Researcher: The target is a DUF4440 domain-containing protein from Burkholderiales.

Target sequence: MTRFFQFLSCFVLACSSAFAQQATEADVAKAMDALNAAIVSGDAQKLNAITGAQLSYGHSNGRLETKAEFVSALAERRSVFVKIDITNQKIALMGNTAIVRNHLSGDTNSGGKPAHVELEIMYVFRLEGGDWKLIGRQAYKL

Starting minibinder sequence: QSSLSSAEQAREVEELLREAERRAREAGPGSQAARDYEAFYYMYYGADVSAETMLRMLREYLREQ

Backbone model:
């Protein structure tokens, strides 16, 4: 009877490892969706929930924002994103760190002045207490 | 391609933003000029609107004032 339990334990561990890998990638993809939805909504609670305390948020023109600066600009509607479309998303997992790369196509309306942006972006997420949090972002032009 | 390099476009955007800022200071807090300056600032530094788009929009804006 005890030997049946031992074989089952080995099988479960192997299945758990494969399942955890796929679920972790799906969780990072959900974190990306949550980030972009938070940006479009400008909801301070959602923006704070998806970002780590030491966030470094880099713009394509070289400006860097802290978490507080990033959140306040969007929540106080100084920066306004109306729509975000993501293409070519690739996720690389390294334990409790994930690197995401994608293309962002966005419509903006800061101060009632419509504009459009096309950005290549690298994101760094870290798993913190069971939640993937954005800790780094750098936009760049090809 | 524009006749300006990326670095030259960025410098010109910054010059036009400083001109918009000067007009905002002269008009005072709460003025439309102050609100317009803040909008252009965050278009460029917050939303990553391209230097080419910024130049076009700022030149038109400053000509109208």
């Amino acid at each position: 009877m005890t030997r049946f339990f031992q074989f089952l334990s080995c099988f479960v561990l192997a299945c758990s490892s494969a399942f955890a890998q796929q679920a972790t990638e799906a969780d990072v993809a959900k974190a990306m969706d949550a980030l972009n939805a938070a940006i479009v909504s400008g909801d301070a609670q959602k923006l704070n929930a998806i970002t780590g305390a030491q966030l470094s948020y880099g713009h394509s023109n070289g400006r860097l924002e802290t978490k507080a600066e990033f959140v306040s600009a969007l929540a106080e509607r100084r920066s306004v994103f109306v729509k975000i479309d993501i293409t070519n998303q690739k996720i690389a997992l390294m334990g409790n760190t994930a690197i995401v790369r994608n293309h962002l196509s966005g419509d903006t309306n800061s101060g009632g002045k419509p504009a459009h942006v096309e950005l290549e972006i690298m994101y760094v997420f870290r798993l913190e207490g069971g939640d993937w949090k954005l800790i780094g972002r750098q936009a760049y032009k090809l | 391609q524009s006749s300006l390099s990326s670095a030259e476009q960025a410098r010109e955007v910054e010059e036009l933003l400083r001109e918009a800022e000067r007009r905002a200071r002269e008009a005072g807090p709460g003025s439309q000029a102050a609100r317009d300056y803040e909008a252009f600032y965050y278009m460029y530094y917050g939303a990553d609107v391209s230097a080419e788009t910024m130049l076009r929009m700022l030149r038109e804006y400053l000509r109208e004032q």

Modeller: All structures and binding outcomes here are computed predictions, not experimental measurements.

Researcher: The first candidate carries Asp48Glu, in the loop after the binder's second helix. What happens?

Modeller: Predicted binding is weaker. Asp48 hydrogen-bonds to target His59, rests against Leu119 and forms a salt bridge with Arg137. With glutamate, the model cannot place the binder reliably. The charge is the same, so the extra methylene may push the carboxylate out of position.

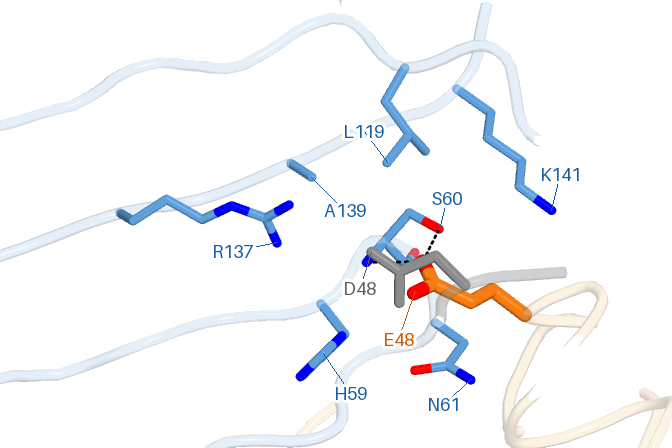
Asp48Glu near target His59, Leu119 and Arg137, with the old side chain gray, the new one orange and target residues blue. In every panel, a dashed line is a polar contact in that particular model; the text follows the consensus of the predictions, so the two can differ.

Researcher: What about Glu38Ala in the second helix, together with Val49Thr in the loop?

Modeller: The pair is predicted to impair binding severely. Glu38 lies against target Arg78 and Val49 against target Ala115, whereas the mutant has no dependable docking. Removing an acid beside arginine could hurt, as could making valine's position polar, but the effects cannot be separated.

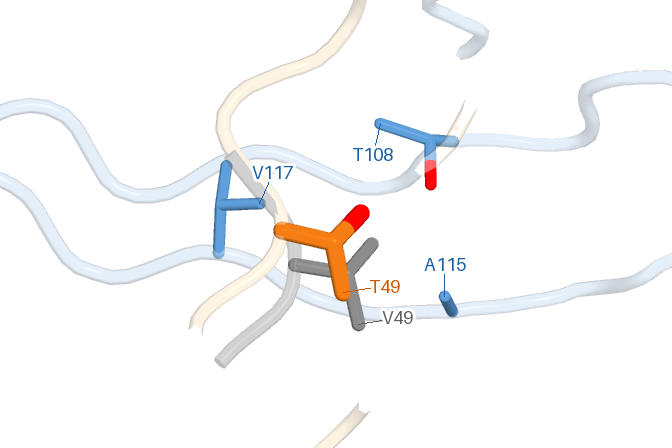
Val49Thr beside target Thr108, Ala115 and Val117.

Researcher: And Ala24Arg, in the first helix?

Modeller: This candidate is less likely to bind, by the model. Ala24 has no lasting contact with the target, and the arginine version's placement is uncertain, so contacts do not explain the result. The starting design remains the running best.

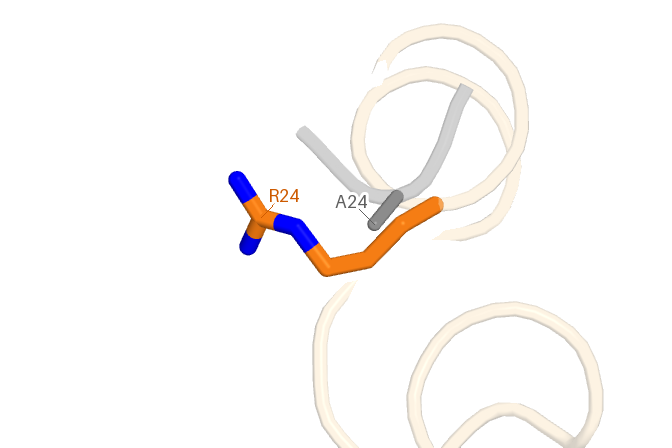
Ala24Arg, with no target residue close enough to draw.

Researcher: How do Tyr42Met and Ala47Gln fare together in the second helix?

Modeller: Predicted binding is improved, and both enter the running best. Tyr42 touches target Ala73 and hydrogen-bonds to Arg78; methionine instead lies along Arg78 and Ser79. Gln47 keeps alanine's packing against target Phe81 and Thr108 while adding hydrogen bonds to Ser79, Ser110 and the Val80 backbone.

Elsewhere, binder Asp48 gains contact with target Ser60, while binder Glu38, Ala39 and Tyr45 each lose an interaction. Glutamine's reach toward polar partners plausibly helps, though this candidate isolates neither mutation.

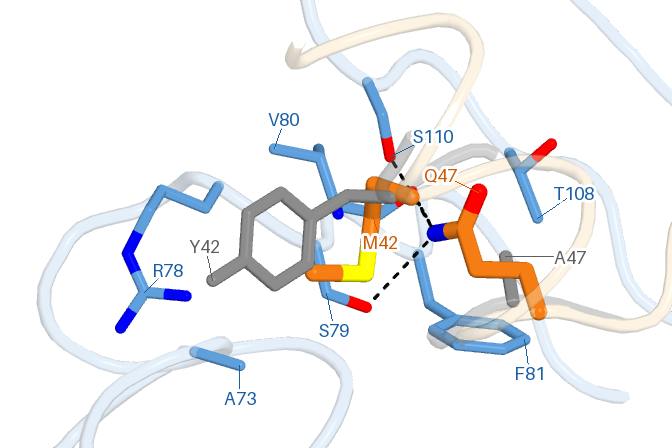
Ala47Gln and Tyr42Met among target Arg78, Ser79, Val80, Phe81, Thr108 and Ser110.

Researcher: What does Ala51Asp do, in the third helix?

Modeller: It is predicted to stabilize the complex and is carried forward. Alanine has no steady partner, and aspartate only grazes target Lys141. Attraction between opposite charges may contribute, but so faint a contact is not a firm explanation.

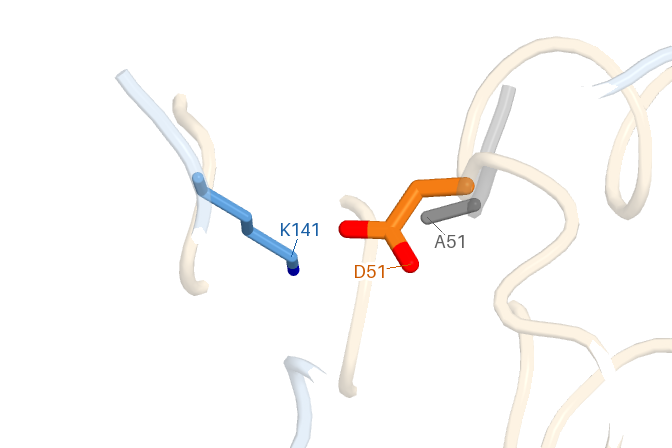
Ala51Asp near target Lys141.

Researcher: Back in the second helix, what comes of Gln47Arg?

Modeller: Predicted binding is much weaker. Gln47 hydrogen-bonds to target Ser79, Ser110 and the Val80 backbone, and with arginine no trustworthy complex emerges. A neutral amide can both donate and accept hydrogen bonds, whereas arginine's longer, charged side chain only donates, which probably suits this spot poorly.

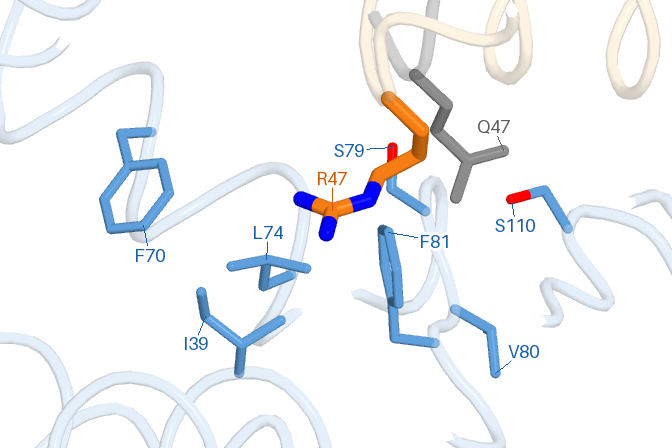
Gln47Arg with target Ser79, Val80, Phe81 and Ser110.

Researcher: And Asp48Arg in the loop?

Modeller: By the model, it is far less likely to bind. In the running best, Asp48 hydrogen-bonds to target His59 and Ser60 and pairs with Arg137. The mutant cannot be positioned with confidence. Reversing the charge would put a bulky cation near that target arginine, so repulsion and crowding are both plausible.

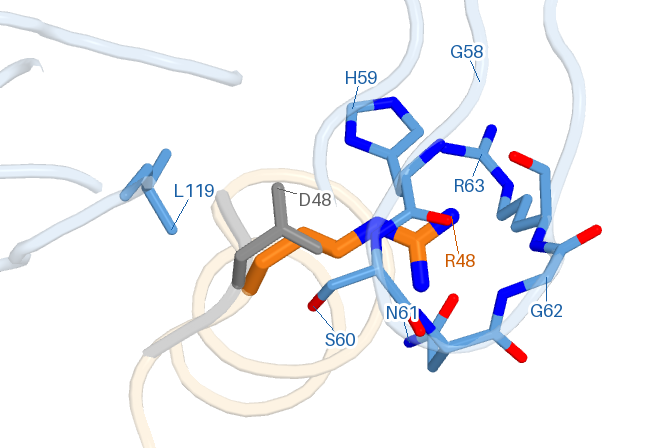
Asp48Arg laid onto the earlier design's pose, near target His59, Ser60, Asn61 and Leu119.

Researcher: How does Asp48Glu behave in the current running best?

Modeller: Predicted binding is again reduced, so aspartate stays. This time the contacts can be read: glutamate keeps the hydrogen bonds to target Ser60, the packing against Leu119 and the salt bridge with Arg137. It still touches target His59 but no longer hydrogen-bonds to it. The shorter acid seems to fit better, even when most partners are retained.

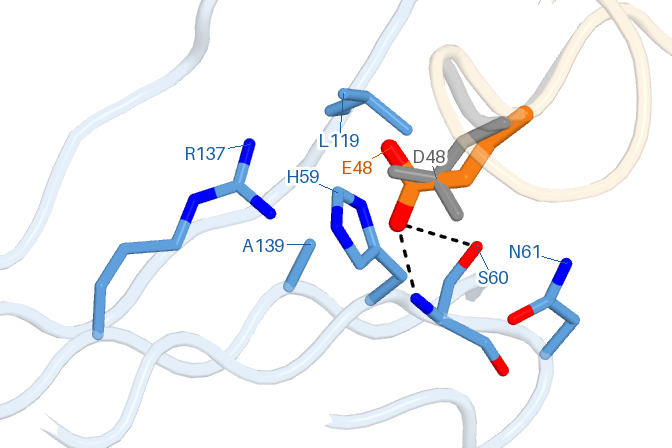
Asp48Glu among target His59, Ser60, Leu119 and Arg137.

Researcher: What about Gly46Phe, near the end of the second helix?

Modeller: Predicted binding is stronger, making this the running best. Glycine offers only a backbone hydrogen bond to target His59. Phenylalanine preserves it and lays its ring against target His59, Arg63 and Glu65, probably covering surface that glycine leaves bare. Even charged side chains have carbon stretches on which a ring can rest.

Nearby, binder Tyr41 gains a hydrogen bond to target Arg63, the backbone bond to target Asn61 passes from binder Tyr44 to Tyr45, and binder Gln47 loses its bond to target Val80.

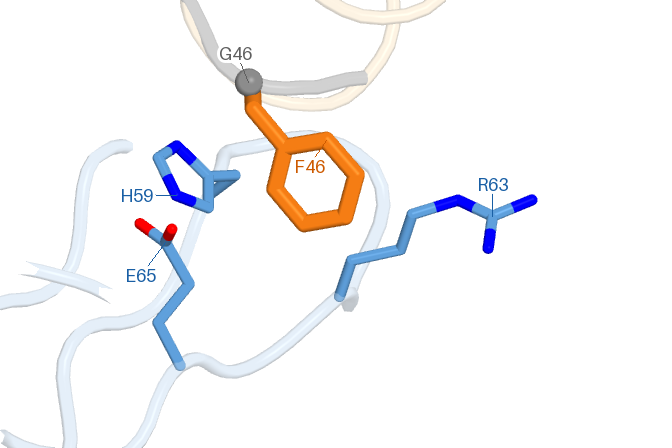
Gly46Phe beside target His59, Arg63 and Glu65.

Researcher: Met42Tyr restores the starting residue in the second helix. What is the result?

Modeller: It is predicted to impair binding, so Met42 stays. Tyrosine gives up methionine's contact with target Ser79 but regains Ala73 and the hydrogen bond to Arg78. Binder Glu38 and Gln47 also recover contacts, so the interactions alone do not explain the drop. Flexible methionine may simply settle here more comfortably than a rigid ring.

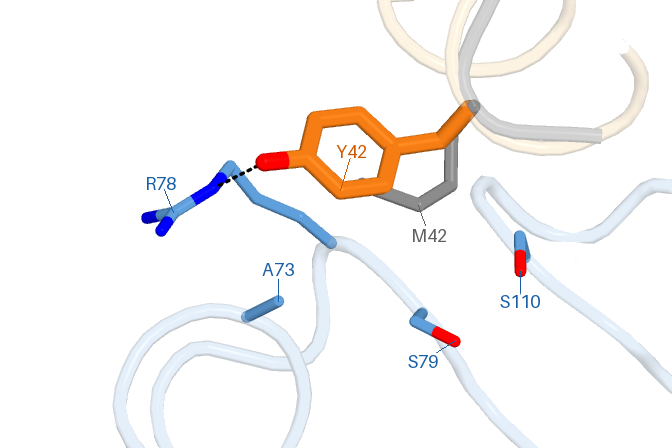
Met42Tyr near target Ala73, Arg78, Ser79 and Ser110.

Researcher: And Tyr44Arg, in the same helix?

Modeller: Predicted binding is reduced. Both side chains merely brush target Asn61, but binder Phe46 loses its backbone hydrogen bond to target His59. That suggests an indirect effect on how the helix sits.

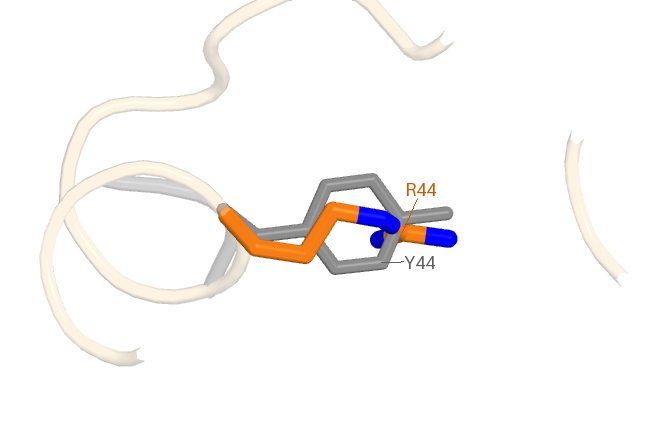
Tyr44Arg, with no target residue within drawing distance.

Researcher: What happens with Met42Ala and Tyr45Gln, also in that helix?

Modeller: Together they are predicted to destabilize the complex. Where methionine lies against target Arg78 and Ser79, alanine scarcely reaches Arg78 and Ser110. Gln45 still touches target Arg63, and its backbone hydrogen bond moves there from Asn61.

Binder Phe46 loses target His59 and binder Tyr41 loses its bond to target Arg63, although new contacts appear, including Phe46 with target Ala73. The smaller side chains may let the helix shift, but neither can be blamed alone.

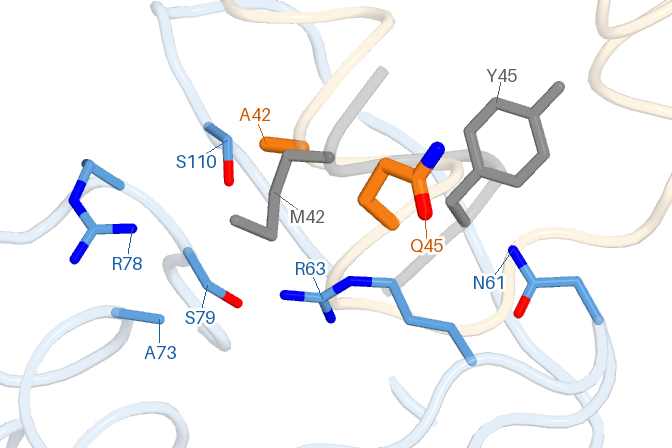
Tyr45Gln and Met42Ala with target Asn61, Arg63, Arg78 and Ser79.

Researcher: How about Met42Lys in the helix with Val49Tyr in the loop?

Modeller: Predicted binding is sharply reduced. Lysine keeps contact with target Arg78 but loses Ser79, and brings like charges together. Tyrosine retains valine's partners, target Ala115 and Val117, adding His116 and a hydrogen bond to Thr108.

Despite further gains at binder Asp48 and Met57, binder Tyr41 and Tyr45 lose interactions with target Arg63, and the Phe46 ring leaves target His59. Charge repulsion, an oversized loop residue or both could be responsible.

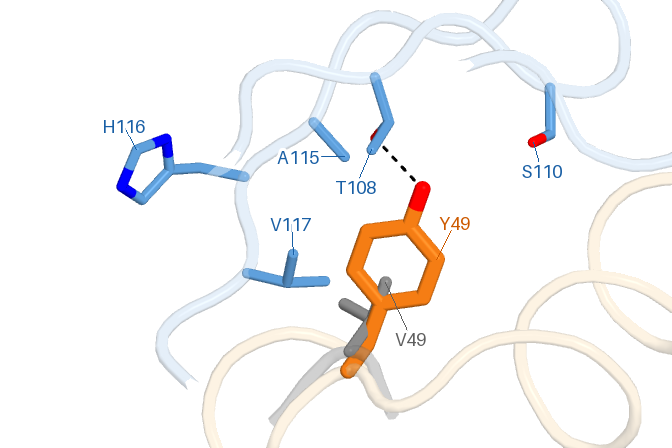
Val49Tyr beside target Thr108, Ala115, His116 and Val117.

Researcher: What does Asp48Thr do in the loop?

Modeller: It is predicted to destabilize the complex greatly. Asp48 now hydrogen-bonds to the side chain and backbone of target Ser60 and touches Leu119. With threonine, the model finds no convincing arrangement. A neutral, branched residue probably cannot reproduce those bonds; alongside glutamate and arginine, this suggests that both charge and length matter.

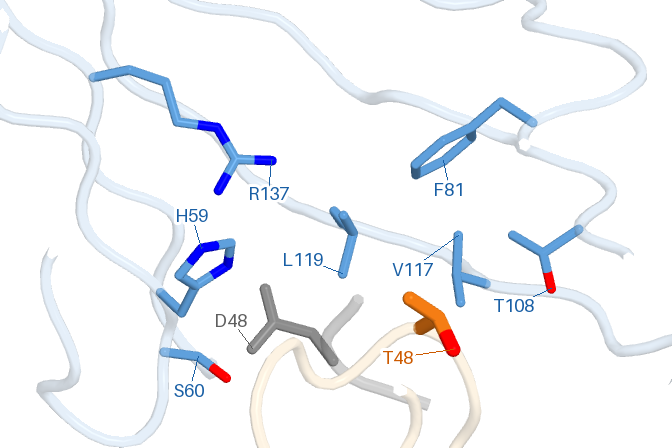
Asp48Thr laid onto the earlier design's pose, near target His59, Ser60, Leu119 and Arg137.

Researcher: And Met42Leu in the helix, combined with Val49Asp in the loop?

Modeller: This candidate is much less likely to bind, by the model, and its bound position is unresolved. Val49 normally nestles against target Ala115 and Val117, a nonpolar patch where burying a charge should be costly. Branched leucine might also follow target Arg78 and Ser79 less well than methionine does, so the cause remains ambiguous.

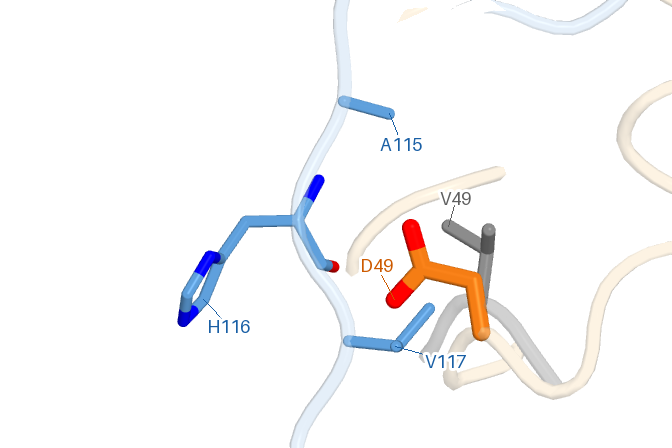
Val49Asp near target Ala115, His116 and Val117.

Researcher: What comes of Tyr44Asn, in the second helix?

Modeller: Predicted binding is far weaker, with no reliable docking. Tyr44's glancing contact with target Asn61 does not account for that. Since arginine also fares worse here, the ring may support the binder's own structure, and asparagine's low helix propensity could add to the cost.

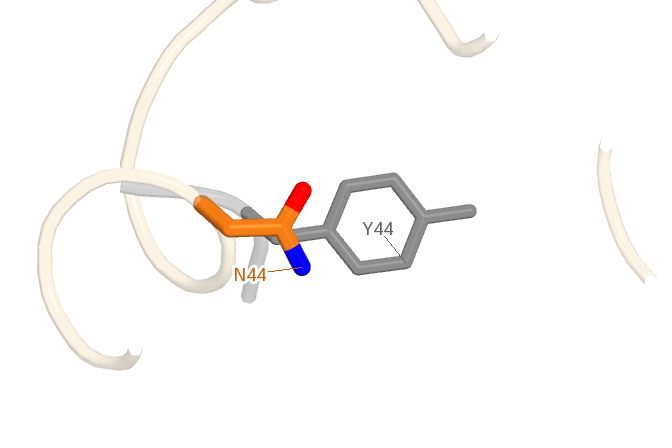
Tyr44Asn laid onto the earlier design's pose, with no target residue near enough to show.

Researcher: And Asp36Ala, earlier in that helix?

Modeller: It is predicted to impair binding heavily. Asp36 forms a salt bridge with target Lys113, which alanine hardly reaches. Binder Phe46 also loses its backbone bond to target His59, while binder Tyr44 and Gln47 gain contacts that apparently do not compensate. The charge pair likely anchors this part of the helix.

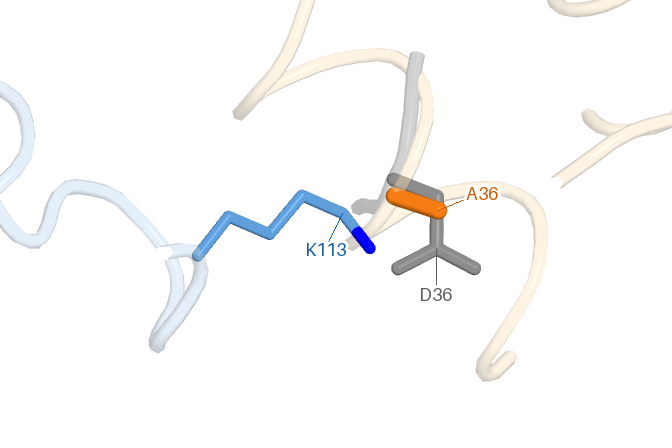
Asp36Ala beside target Lys113.

Researcher: Which design is best overall?

Modeller: The one carrying Tyr42Met, Gly46Phe, Ala47Gln and Ala51Asp. Its predicted binding is much stronger than the starting design's, and its interface is modelled with confidence.

Final sequence: QSSLSSAEQAREVEELLREAERRAREAGPGSQAARDYEAFYMMYYFQDVSDETMLRMLREYLREQ

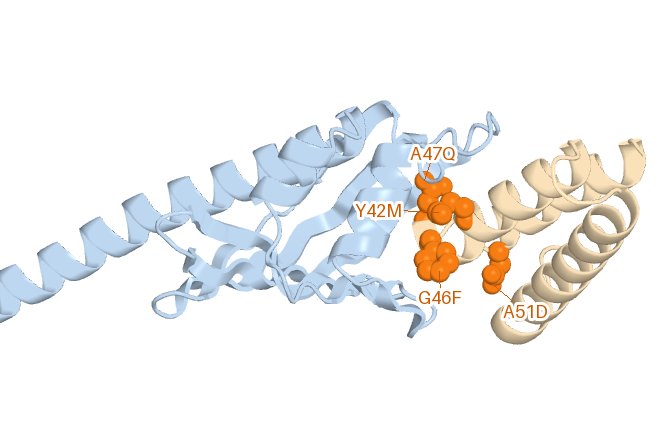
The whole final complex, with the target pale blue, the binder pale orange and side chains that differ from the start as orange spheres.

Researcher: What does this target want from a binder?

Modeller: The predictions favor well-fitted polar anchors. Binder Asp36 pairs with target Lys113, around which binder Ala39, Phe40, Met43 and Met57 pack. Glutamine at position 47 reaches target Ser79 and Ser110, and a short acid at 48 engages target Ser60. Aspartate is also favored at 51, near target Lys141.

Around these anchors, they favor methionine at 42 against target Arg78 and Ser79, and an aromatic ring at 46 over target His59, Arg63 and Glu65. Binder Tyr41 and Tyr45 also meet that Arg63. A small nonpolar residue at 49 appears to suit target Ala115 and Val117, though the evidence at 45 and 49 comes only from paired mutations.

The predictions argue against removing the acid at 36, placing arginine at 47, replacing Asp48 even with glutamate, or treating Tyr44 as dispensable because it makes so little contact. They favor side chains that fit while preserving their neighbours' interactions, since an added hydrogen bond does not by itself mean stronger predicted binding.